# Designing a nanobody against CheW

The nanobody studied here covers a surface of the chemotaxis protein CheW made largely of β-strands, where hydrophobic side chains lie among polar and charged ones. All structures and outcomes are computed predictions, untested by experiment.

Target sequence: MVQVIVFSLNNKLFAIPTNKVSEITKSVASIKVPNAPYWVEGLINLRGNVVTLLNLSKILSIDDGLCYNSIIILNYEDDLLGLLVDNVEQVLDIKEERIQILKKEDNQNIMGIIDIDNNIINVLDIEKLIGQIENKA

Starting nanobody: QVQLAESGGGLVQPGGSLRLSCSASGGSSVILTWGWYRQAPGKQRELVASIKVIGPGETNYADSVKGRFTISRDNVEKRVYLEMNNLKPEDTAVYYCNAEDIDGEYWGQGTQVTVSS

In silico complex, binder last:
Amino acid sequence: MVQVIVFSLNNKLFAIPTNKVSEITKSVASIKVPNAPYWVEGLINLRGNVVTLLNLSKILSIDDGLCYNSIIILNYEDDLLGLLVDNVEQVLDIKEERIQILKKEDNQNIMGIIDIDNNIINVLDIEKLIGQIENKA
Amino acid sequence: QVQLAESGGGLVQPGGSLRLSCSASGGSSVILTWGWYRQAPGKQRELVASIKVIGPGETNYADSVKGRFTISRDNVEKRVYLEMNNLKPEDTAVYYCNAEDIDGEYWGQGTQVTVSS
Repeated sequence: MVQVIVFSLNNKLFAIPTNKVSEITKSVASIKVPNAPYWVEGLINLRGNVVTLLNLSKILSIDDGLCYNSIIILNYEDDLLGLLVDNVEQVLDIKEERIQILKKEDNQNIMGIIDIDNNIINVLDIEKLIGQIENKA
Repeated sequence: QVQLAESGGGLVQPGGSLRLSCSASGGSSVILTWGWYRQAPGKQRELVASIKVIGPGETNYADSVKGRFTISRDNVEKRVYLEMNNLKPEDTAVYYCNAEDIDGEYWGQGTQVTVSS
């Protein structure tokens, strides 16, 4: 069994495993960081901790989000990172067999798909995604 | 708004068992924490059990119910359960479902549990 959090971004559904998820919060205004990479939305204060807020649509090179209502807080290498998304839709506990693994090709951000009630959910490889960002910074 | 509907209450003999269920409908946010509370006549409402939705389902129980009650959830169906075993007369109360999302806290109308000979 694996647990995933399902969220929306520009009417598309994505999921990430929850093992790296610390919490989910409402969007708050971020403080802009001069000269930061374009995919950095800014900094937010989470109970006294400074958290870098990332714009996931820009990281994925897809159309901009619609409402940006939610932030998914990740634990990554002893740091907190925020992902700005439209809405968190569902938390699922699923058998790993239900994730249809995509054959390894040039799709470096998608590890698989889940089909729920004729909705395609793209499962992101969050560790690869974060590694890509760190190399570009 | 999130709306909560409880079921499963009733009359049971001491030592018996009941299973409470609660479902959530409405709302635009996902439930993050479920809880069961109870209130006996003339007493303050008290936490019975809670369970987190994200992760392995971290639980918290009142000392008076540890080992007898089990909280569980179904994230797909947006439901929470309270399995109550070895019931005692002091468990008699109205039991309330509670849910929290990122916007706030919601309550059910309550279901009566009566443990009596």

Numbering runs sequentially along each chain, not by an antibody scheme. Target residues are marked as CheW's, and all others are the nanobody's.

Initially, Val30 in CDR1 rests on CheW Val88 and Gln90, while the CDR2 backbone hydrogen-bonds to CheW Gln3. In CDR3, Ile102 lies across CheW Ile24, Thr25 and Lys26, and Asp103 pairs with that lysine. Framework residues Arg73 and Asn75 engage CheW Asp93. Each design is made from, and compared with, the parent sequence, meaning the best so far.

## Design 1

Q: What do Leu32→Phe in CDR1, Gly55→Arg in CDR2 and Ile102→Gln in CDR3 do together?

A: The design is predicted to bind far better and becomes the parent sequence. Leu32 only grazes CheW Ile24, whereas the larger Phe32 packs against CheW Ile24, Thr25 and Val88. Arg55 keeps the backbone hydrogen bond to CheW Gln3, adding a salt bridge to CheW Asp93 and a hydrogen bond to CheW Met1's backbone. Gln102 trades isoleucine's contacts for hydrogen bonds to CheW Ser70, Asn87 and the Val88 backbone.

The nanobody shifts, pairing Lys52 with CheW Glu23 while the Asn75 hydrogen bond and Asp103 salt bridge disappear. Fuller packing and matched polar groups plausibly both help, but no mutation is isolated.

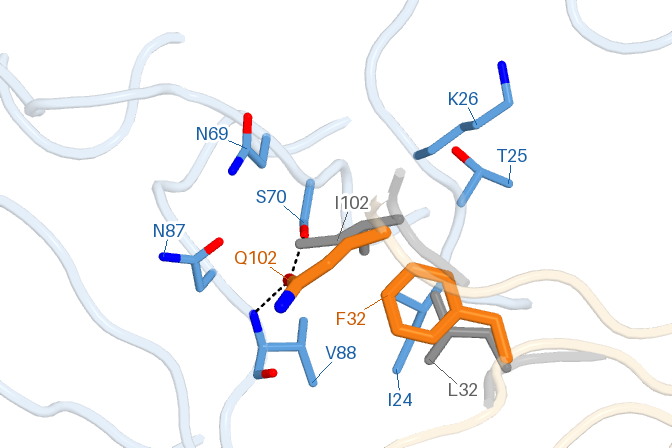
Ile102→Gln and Leu32→Phe near CheW Ile24, Ser70, Asn87 and Val88, with old side chains gray, new ones orange and target residues blue. Here and below, any dashes link polar atoms that lie close in one sampled model; the text follows the consensus of the predictions, so the two can differ.

## Design 2

Q: How does the nanobody fare with Val30→Ile, Phe32→Leu and Gln102→Ile?

A: The combination is computed to be strongly unfavorable, so the parent sequence stays. No reliable binding arrangement emerges. Losing the aromatic packing and glutamine's hydrogen bonds is a likely cause, although extra bulk at position 30 may contribute.

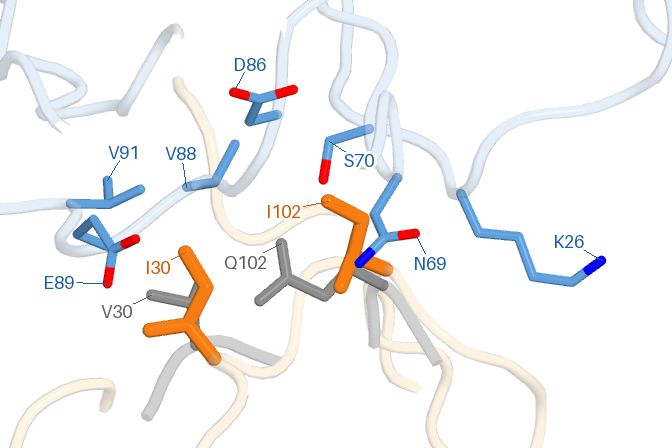
Gln102→Ile and Val30→Ile beside CheW Ser70, Val88 and Val91.

## Design 3

Q: What follows from Val30→Asn with Glu58→Arg in CDR2?

A: The pair is predicted to be highly deleterious and is dropped. Val30 touches CheW Val88, Gln90 and Val91, a partly hydrophobic patch that may suit an amide poorly. Glu58 has no consistent contact, and the new complex is too uncertain to show what reversing its charge does.

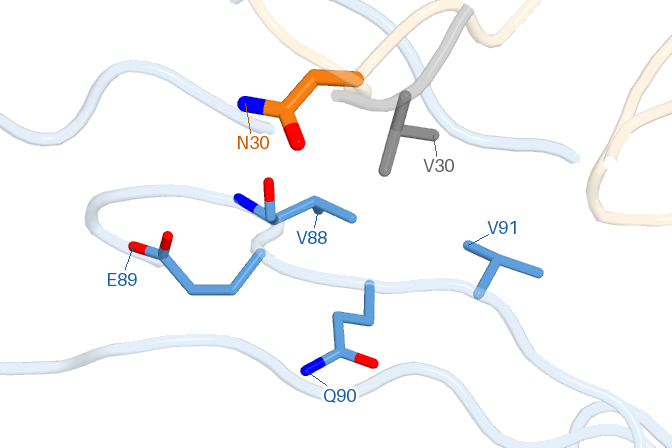
Val30→Asn with CheW Val88, Gln90 and Val91.

## Design 4

Q: What is the effect of Phe32→Leu, Glu58→Gly and Gln102→Ile?

A: Predicted binding is far worse, and none is kept. Leu32 reaches only CheW Ile24, and Ile102 returns to CheW Ile24, Thr25 and Lys26. Position 58 remains without a steady partner. The nanobody shifts, restoring Asp103's salt bridge but breaking Lys52's. Arg55, still present, apparently cannot sustain the parent's arrangement by itself.

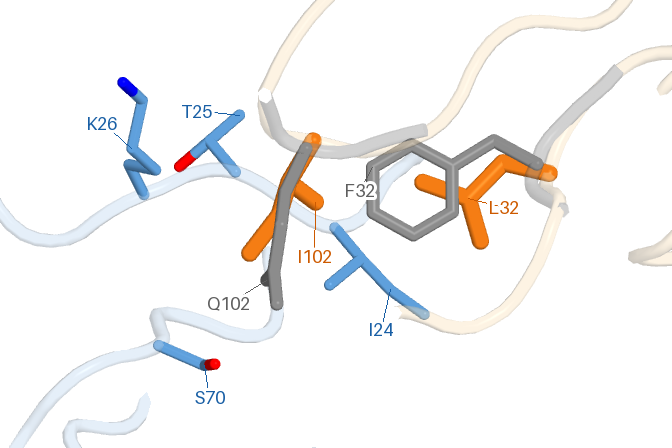
Gln102→Ile and Phe32→Leu near CheW Ile24, Thr25, Lys26 and Ser70.

## Design 5

Q: What happens with Phe32→Gly and, in CDR2, Ile54→Phe?

A: This design is predicted to bind much worse and is set aside. Its placement is uncertain, but glycine clearly cannot supply the ring's packing. Ile54 nestles among CheW Ile5, Thr18, Val21, Glu23 and Ile24, where phenylalanine may fit badly.

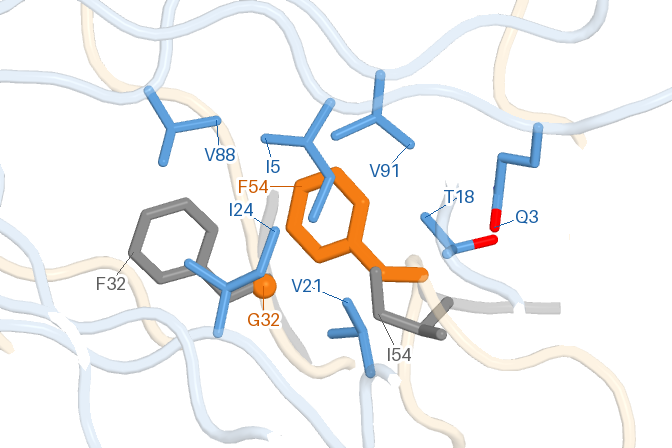
Ile54→Phe and Phe32→Gly among CheW Ile5, Val21, Ile24 and Val88.

## Design 6

Q: How do Ile54→Trp and the CDR3 mutation Gly104→Arg perform?

A: They are computed to be very unfavorable and are discarded, with no dependable complex to inspect. Tryptophan may overfill the space Ile54 occupies. Gly104 brushes CheW Lys26, so arginine there could also bring positive charges together.

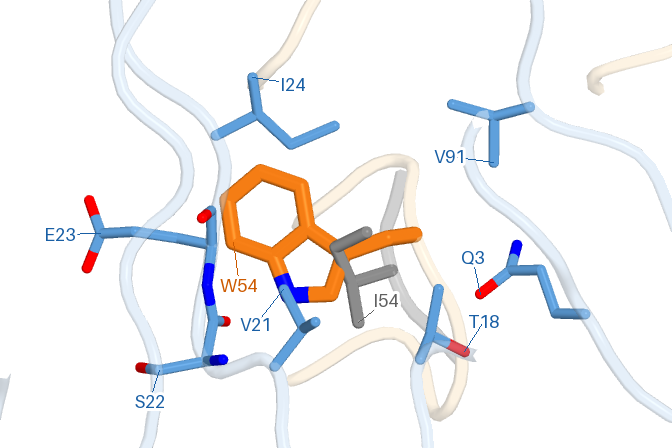
Ile54→Trp near CheW Thr18, Val21, Glu23 and Ile24.

## Design 7

Q: What comes of Val30→Ile, Arg55→Tyr and Gln102→Tyr?

A: A strongly deleterious effect is predicted, leaving the parent sequence unchanged. The new contacts are unresolved. Tyrosine cannot replace arginine's charge opposite CheW Asp93, and it probably cannot reproduce glutamine's hydrogen-bond geometry either.

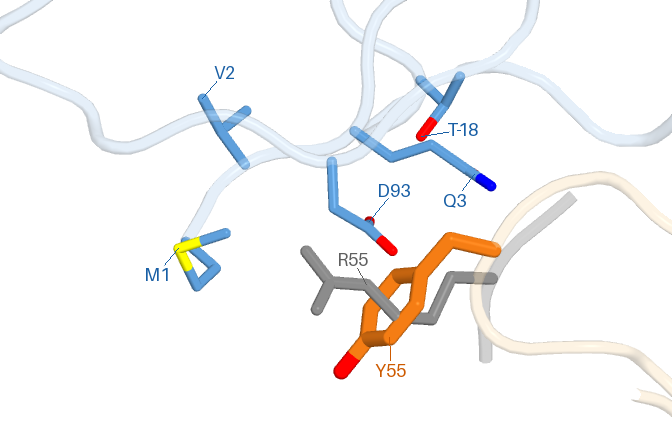
Arg55→Tyr beside CheW Met1, Gln3 and Asp93.

## Design 8

Q: What do Ser28→Pro in CDR1 and Asp101→Asn in CDR3 do?

A: They are predicted to be beneficial, and both enter the parent sequence. Pro28 lightly touches CheW Glu89, where serine has no steady contact. Position 101 grazes CheW Lys26 before and after, while neighboring Gln102 gains packing against CheW Asn69. These small differences explain little, though proline might help by stiffening its loop.

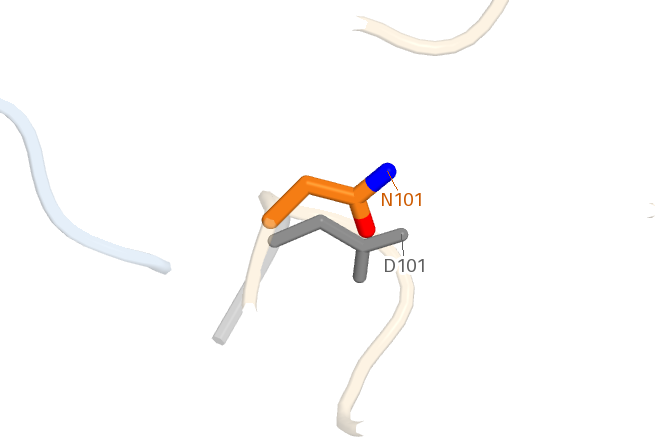
Asp101→Asn, with no CheW residue close enough to be drawn.

## Design 9

Q: How does a design with Phe32→Leu, Arg55→Gly and Gln102→Leu compare?

A: It is predicted to bind far worse and is not retained. Leu32 scarcely reaches CheW Ile24. Gly55 keeps the backbone hydrogen bond but loses the salt bridge, and Leu102 lies on CheW Ile24, Thr25 and Lys26 without glutamine's hydrogen bonds.

The shifted nanobody makes the starting design's polar contacts through Arg73, Asn75 and Asp103, while Lys52 loses its pairing with CheW Glu23 and Ile54 leaves CheW Ile5. The recovered contacts apparently do not compensate.

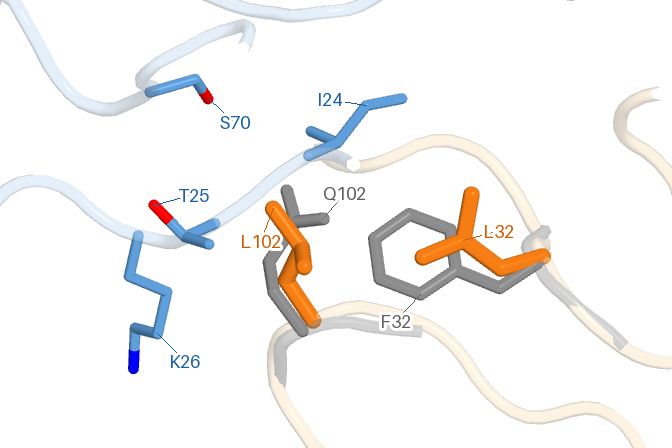
Gln102→Leu and Phe32→Leu with CheW Ile24, Thr25 and Lys26.

## Design 10

Q: What results from Phe32→Asn and Gln102→Thr?

A: The pair is computed to be highly unfavorable and is dropped. Without a trustworthy complex, the reasons are inferred: asparagine offers little hydrophobic surface to CheW Ile24 and Val88, and threonine may be too short to reach glutamine's partners.

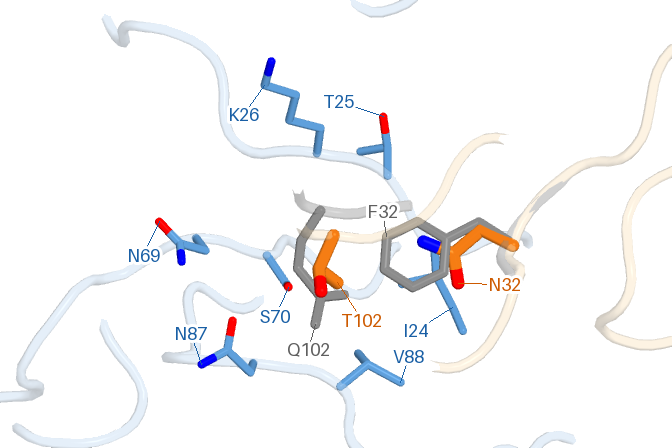
Gln102→Thr and Phe32→Asn near CheW Ile24, Ser70, Asn87 and Val88.

## Design 11

Q: What about Phe32→Ile, Val53→Glu and Asp103→Phe, one in each CDR?

A: Much worse binding is predicted, with no clear placement, and the parent sequence stands. Isoleucine lacks the ring's reach, and glutamate puts a charge where Val53 meets hydrophobic CheW Val91. Either could be costly. Asp103 only skims CheW Asn69, so its part is unclear.

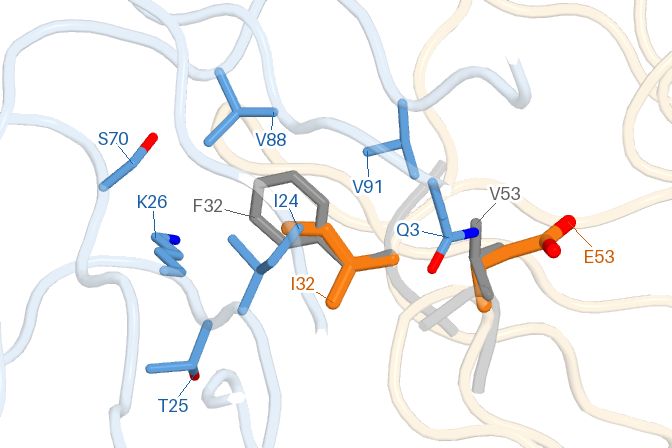
Phe32→Ile and Val53→Glu beside CheW Gln3, Ile24, Val88 and Val91.

## Design 12

Q: How do Ile54→Met and Gln102→Asn affect the design?

A: They are predicted to be severely deleterious and are left behind. The resulting interface is uncertain. Both preserve chemical character, which suggests that shape matters: methionine lacks isoleucine's branch, and asparagine's shorter reach may keep its amide from CheW Ser70 and Asn87.

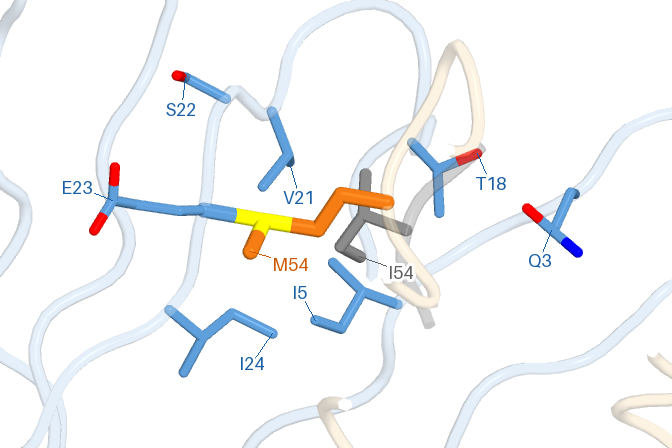
Ile54→Met among CheW Ile5, Thr18, Val21 and Ile24.

## Design 13

Q: Where do Pro28→Ser, Phe32→Leu and Val53→Ile lead?

A: The design is predicted to bind far worse and is discarded. Ile53 preserves valine's contacts, and Ser28 loses only a glancing one, but Leu32 gives up CheW Thr25 and Val88. The nanobody moves, breaking Lys52's salt bridge and Ile54's contact with CheW Ile5. Because Arg55 and Gln102 remain, this strengthens the case for Phe32 without isolating it.

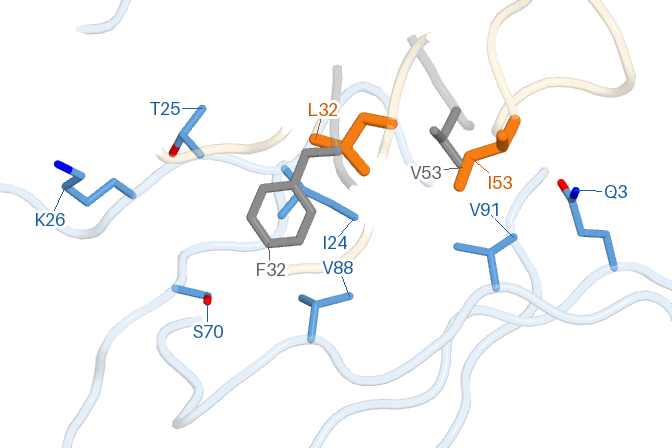
Phe32→Leu and Val53→Ile near CheW Ile24, Thr25, Val88 and Val91.

## Design 14

Q: What is the outcome of Ile54→Pro with Gly104→Arg?

A: The combination is computed to be strongly unfavorable and is not kept. No convincing complex forms in the prediction. Proline may sacrifice isoleucine's packing and distort the adjacent backbone that holds CheW Gln3. Arg104 might again repel CheW Lys26.

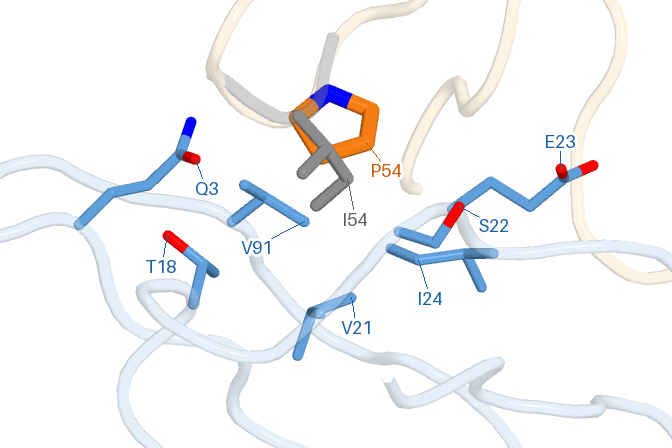
Ile54→Pro with CheW Gln3, Thr18, Val21 and Ile24.

## Design 15

Q: What changes with Arg55→Met and Asn101→Met?

A: The design is predicted to bind worse, so the parent sequence remains. Met55 preserves the packing and backbone hydrogen bond with CheW Gln3 but cannot form the salt bridge to CheW Asp93. Met101 still grazes CheW Lys26, while Gln102 loses contact with CheW Asn69. Either loss could account for the decline.

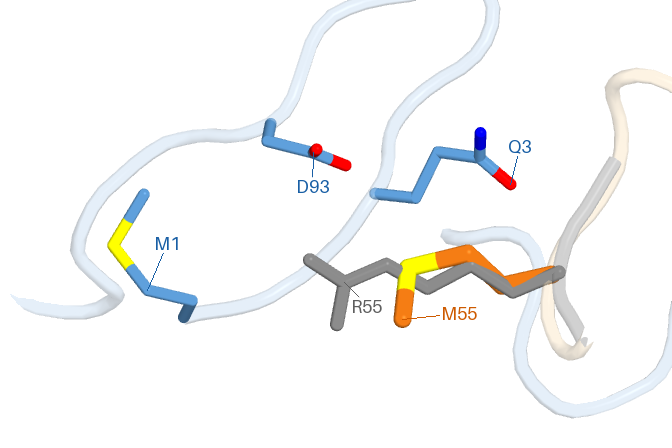
Arg55→Met beside CheW Met1, Gln3 and Asp93.

## Design 16

Q: How does the nanobody respond to Ile54→His and Gln102→Leu?

A: These mutations are predicted to be highly deleterious and are dropped. The nanobody cannot be placed reliably. Histidine brings a polar ring into largely hydrophobic surroundings, and leucine's side chain cannot hydrogen-bond, so both sites are plausibly mismatched.

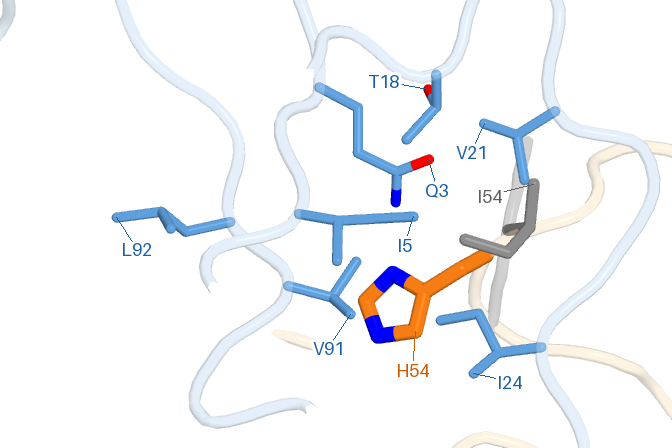
Ile54→His among CheW Ile5, Thr18, Val21 and Ile24.

## Design 17

Q: What do Val30→Pro in CDR1 and Pro56→Gly in CDR2 do?

A: They are computed to be favorable, and both are kept. Pro30 retains packing against CheW Val88 and Gln90 and exchanges CheW Val91 for Glu89. Position 56 has no steady contact in either form, but nearby Glu58 gains a salt bridge to CheW Arg47. Glycine may free CDR2 to make that pairing, though the two mutations' effects cannot be separated.

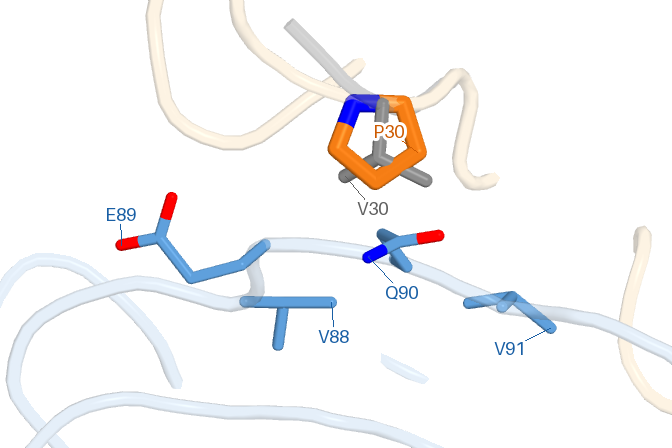
Val30→Pro with CheW Val88, Glu89, Gln90 and Val91.

## What CheW wants from a binder

Design 17 is the best overall and is predicted to bind far better than the start, with a confidently modelled interface. It carries Ser28→Pro, Val30→Pro, Leu32→Phe, Gly55→Arg, Pro56→Gly, Asp101→Asn and Ile102→Gln.

Final nanobody: QVQLAESGGGLVQPGGSLRLSCSASGGPSPIFTWGWYRQAPGKQRELVASIKVIRGGETNYADSVKGRFTISRDNVEKRVYLEMNNLKPEDTAVYYCNAENQDGEYWGQGTQVTVSS

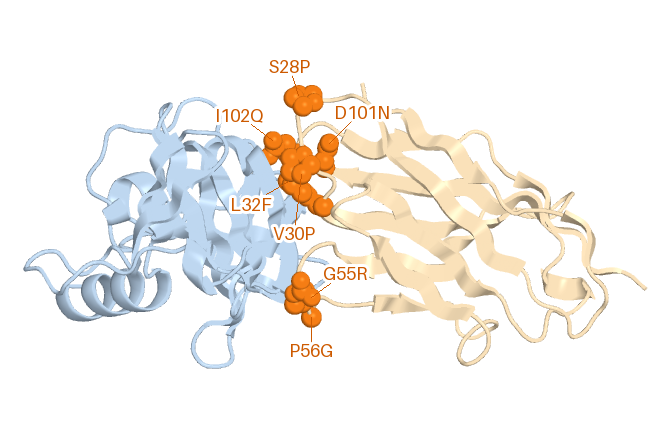
The final complex, with CheW pale blue, the nanobody pale orange and side chains that differ from the start as orange spheres.

Because mutations always come in groups, individual preferences are inferences. The predictions favor aromatic Phe32 against CheW Ile24, Thr25 and Val88, and branched, aliphatic Ile54 among CheW Ile5, Thr18, Val21 and Ile24. At position 102 they favor glutamine, whose amide reaches CheW Ser70, Asn87 and the Val88 backbone.

Around this core, they favor a compact nonpolar residue such as proline at position 30, and backbone hydrogen bonds from positions 53 and 55 to CheW Gln3. Complementary charges complete the interface: Lys52 with CheW Glu23, Arg55 with CheW Asp93, and Glu58 with CheW Arg47.

The predictions disfavor designs that shrink Phe32, reshape Ile54, remove Arg55's charge, or replace Gln102 with a shorter, aliphatic or aromatic side chain. At positions 54 and 102, even chemically similar replacements deserve caution.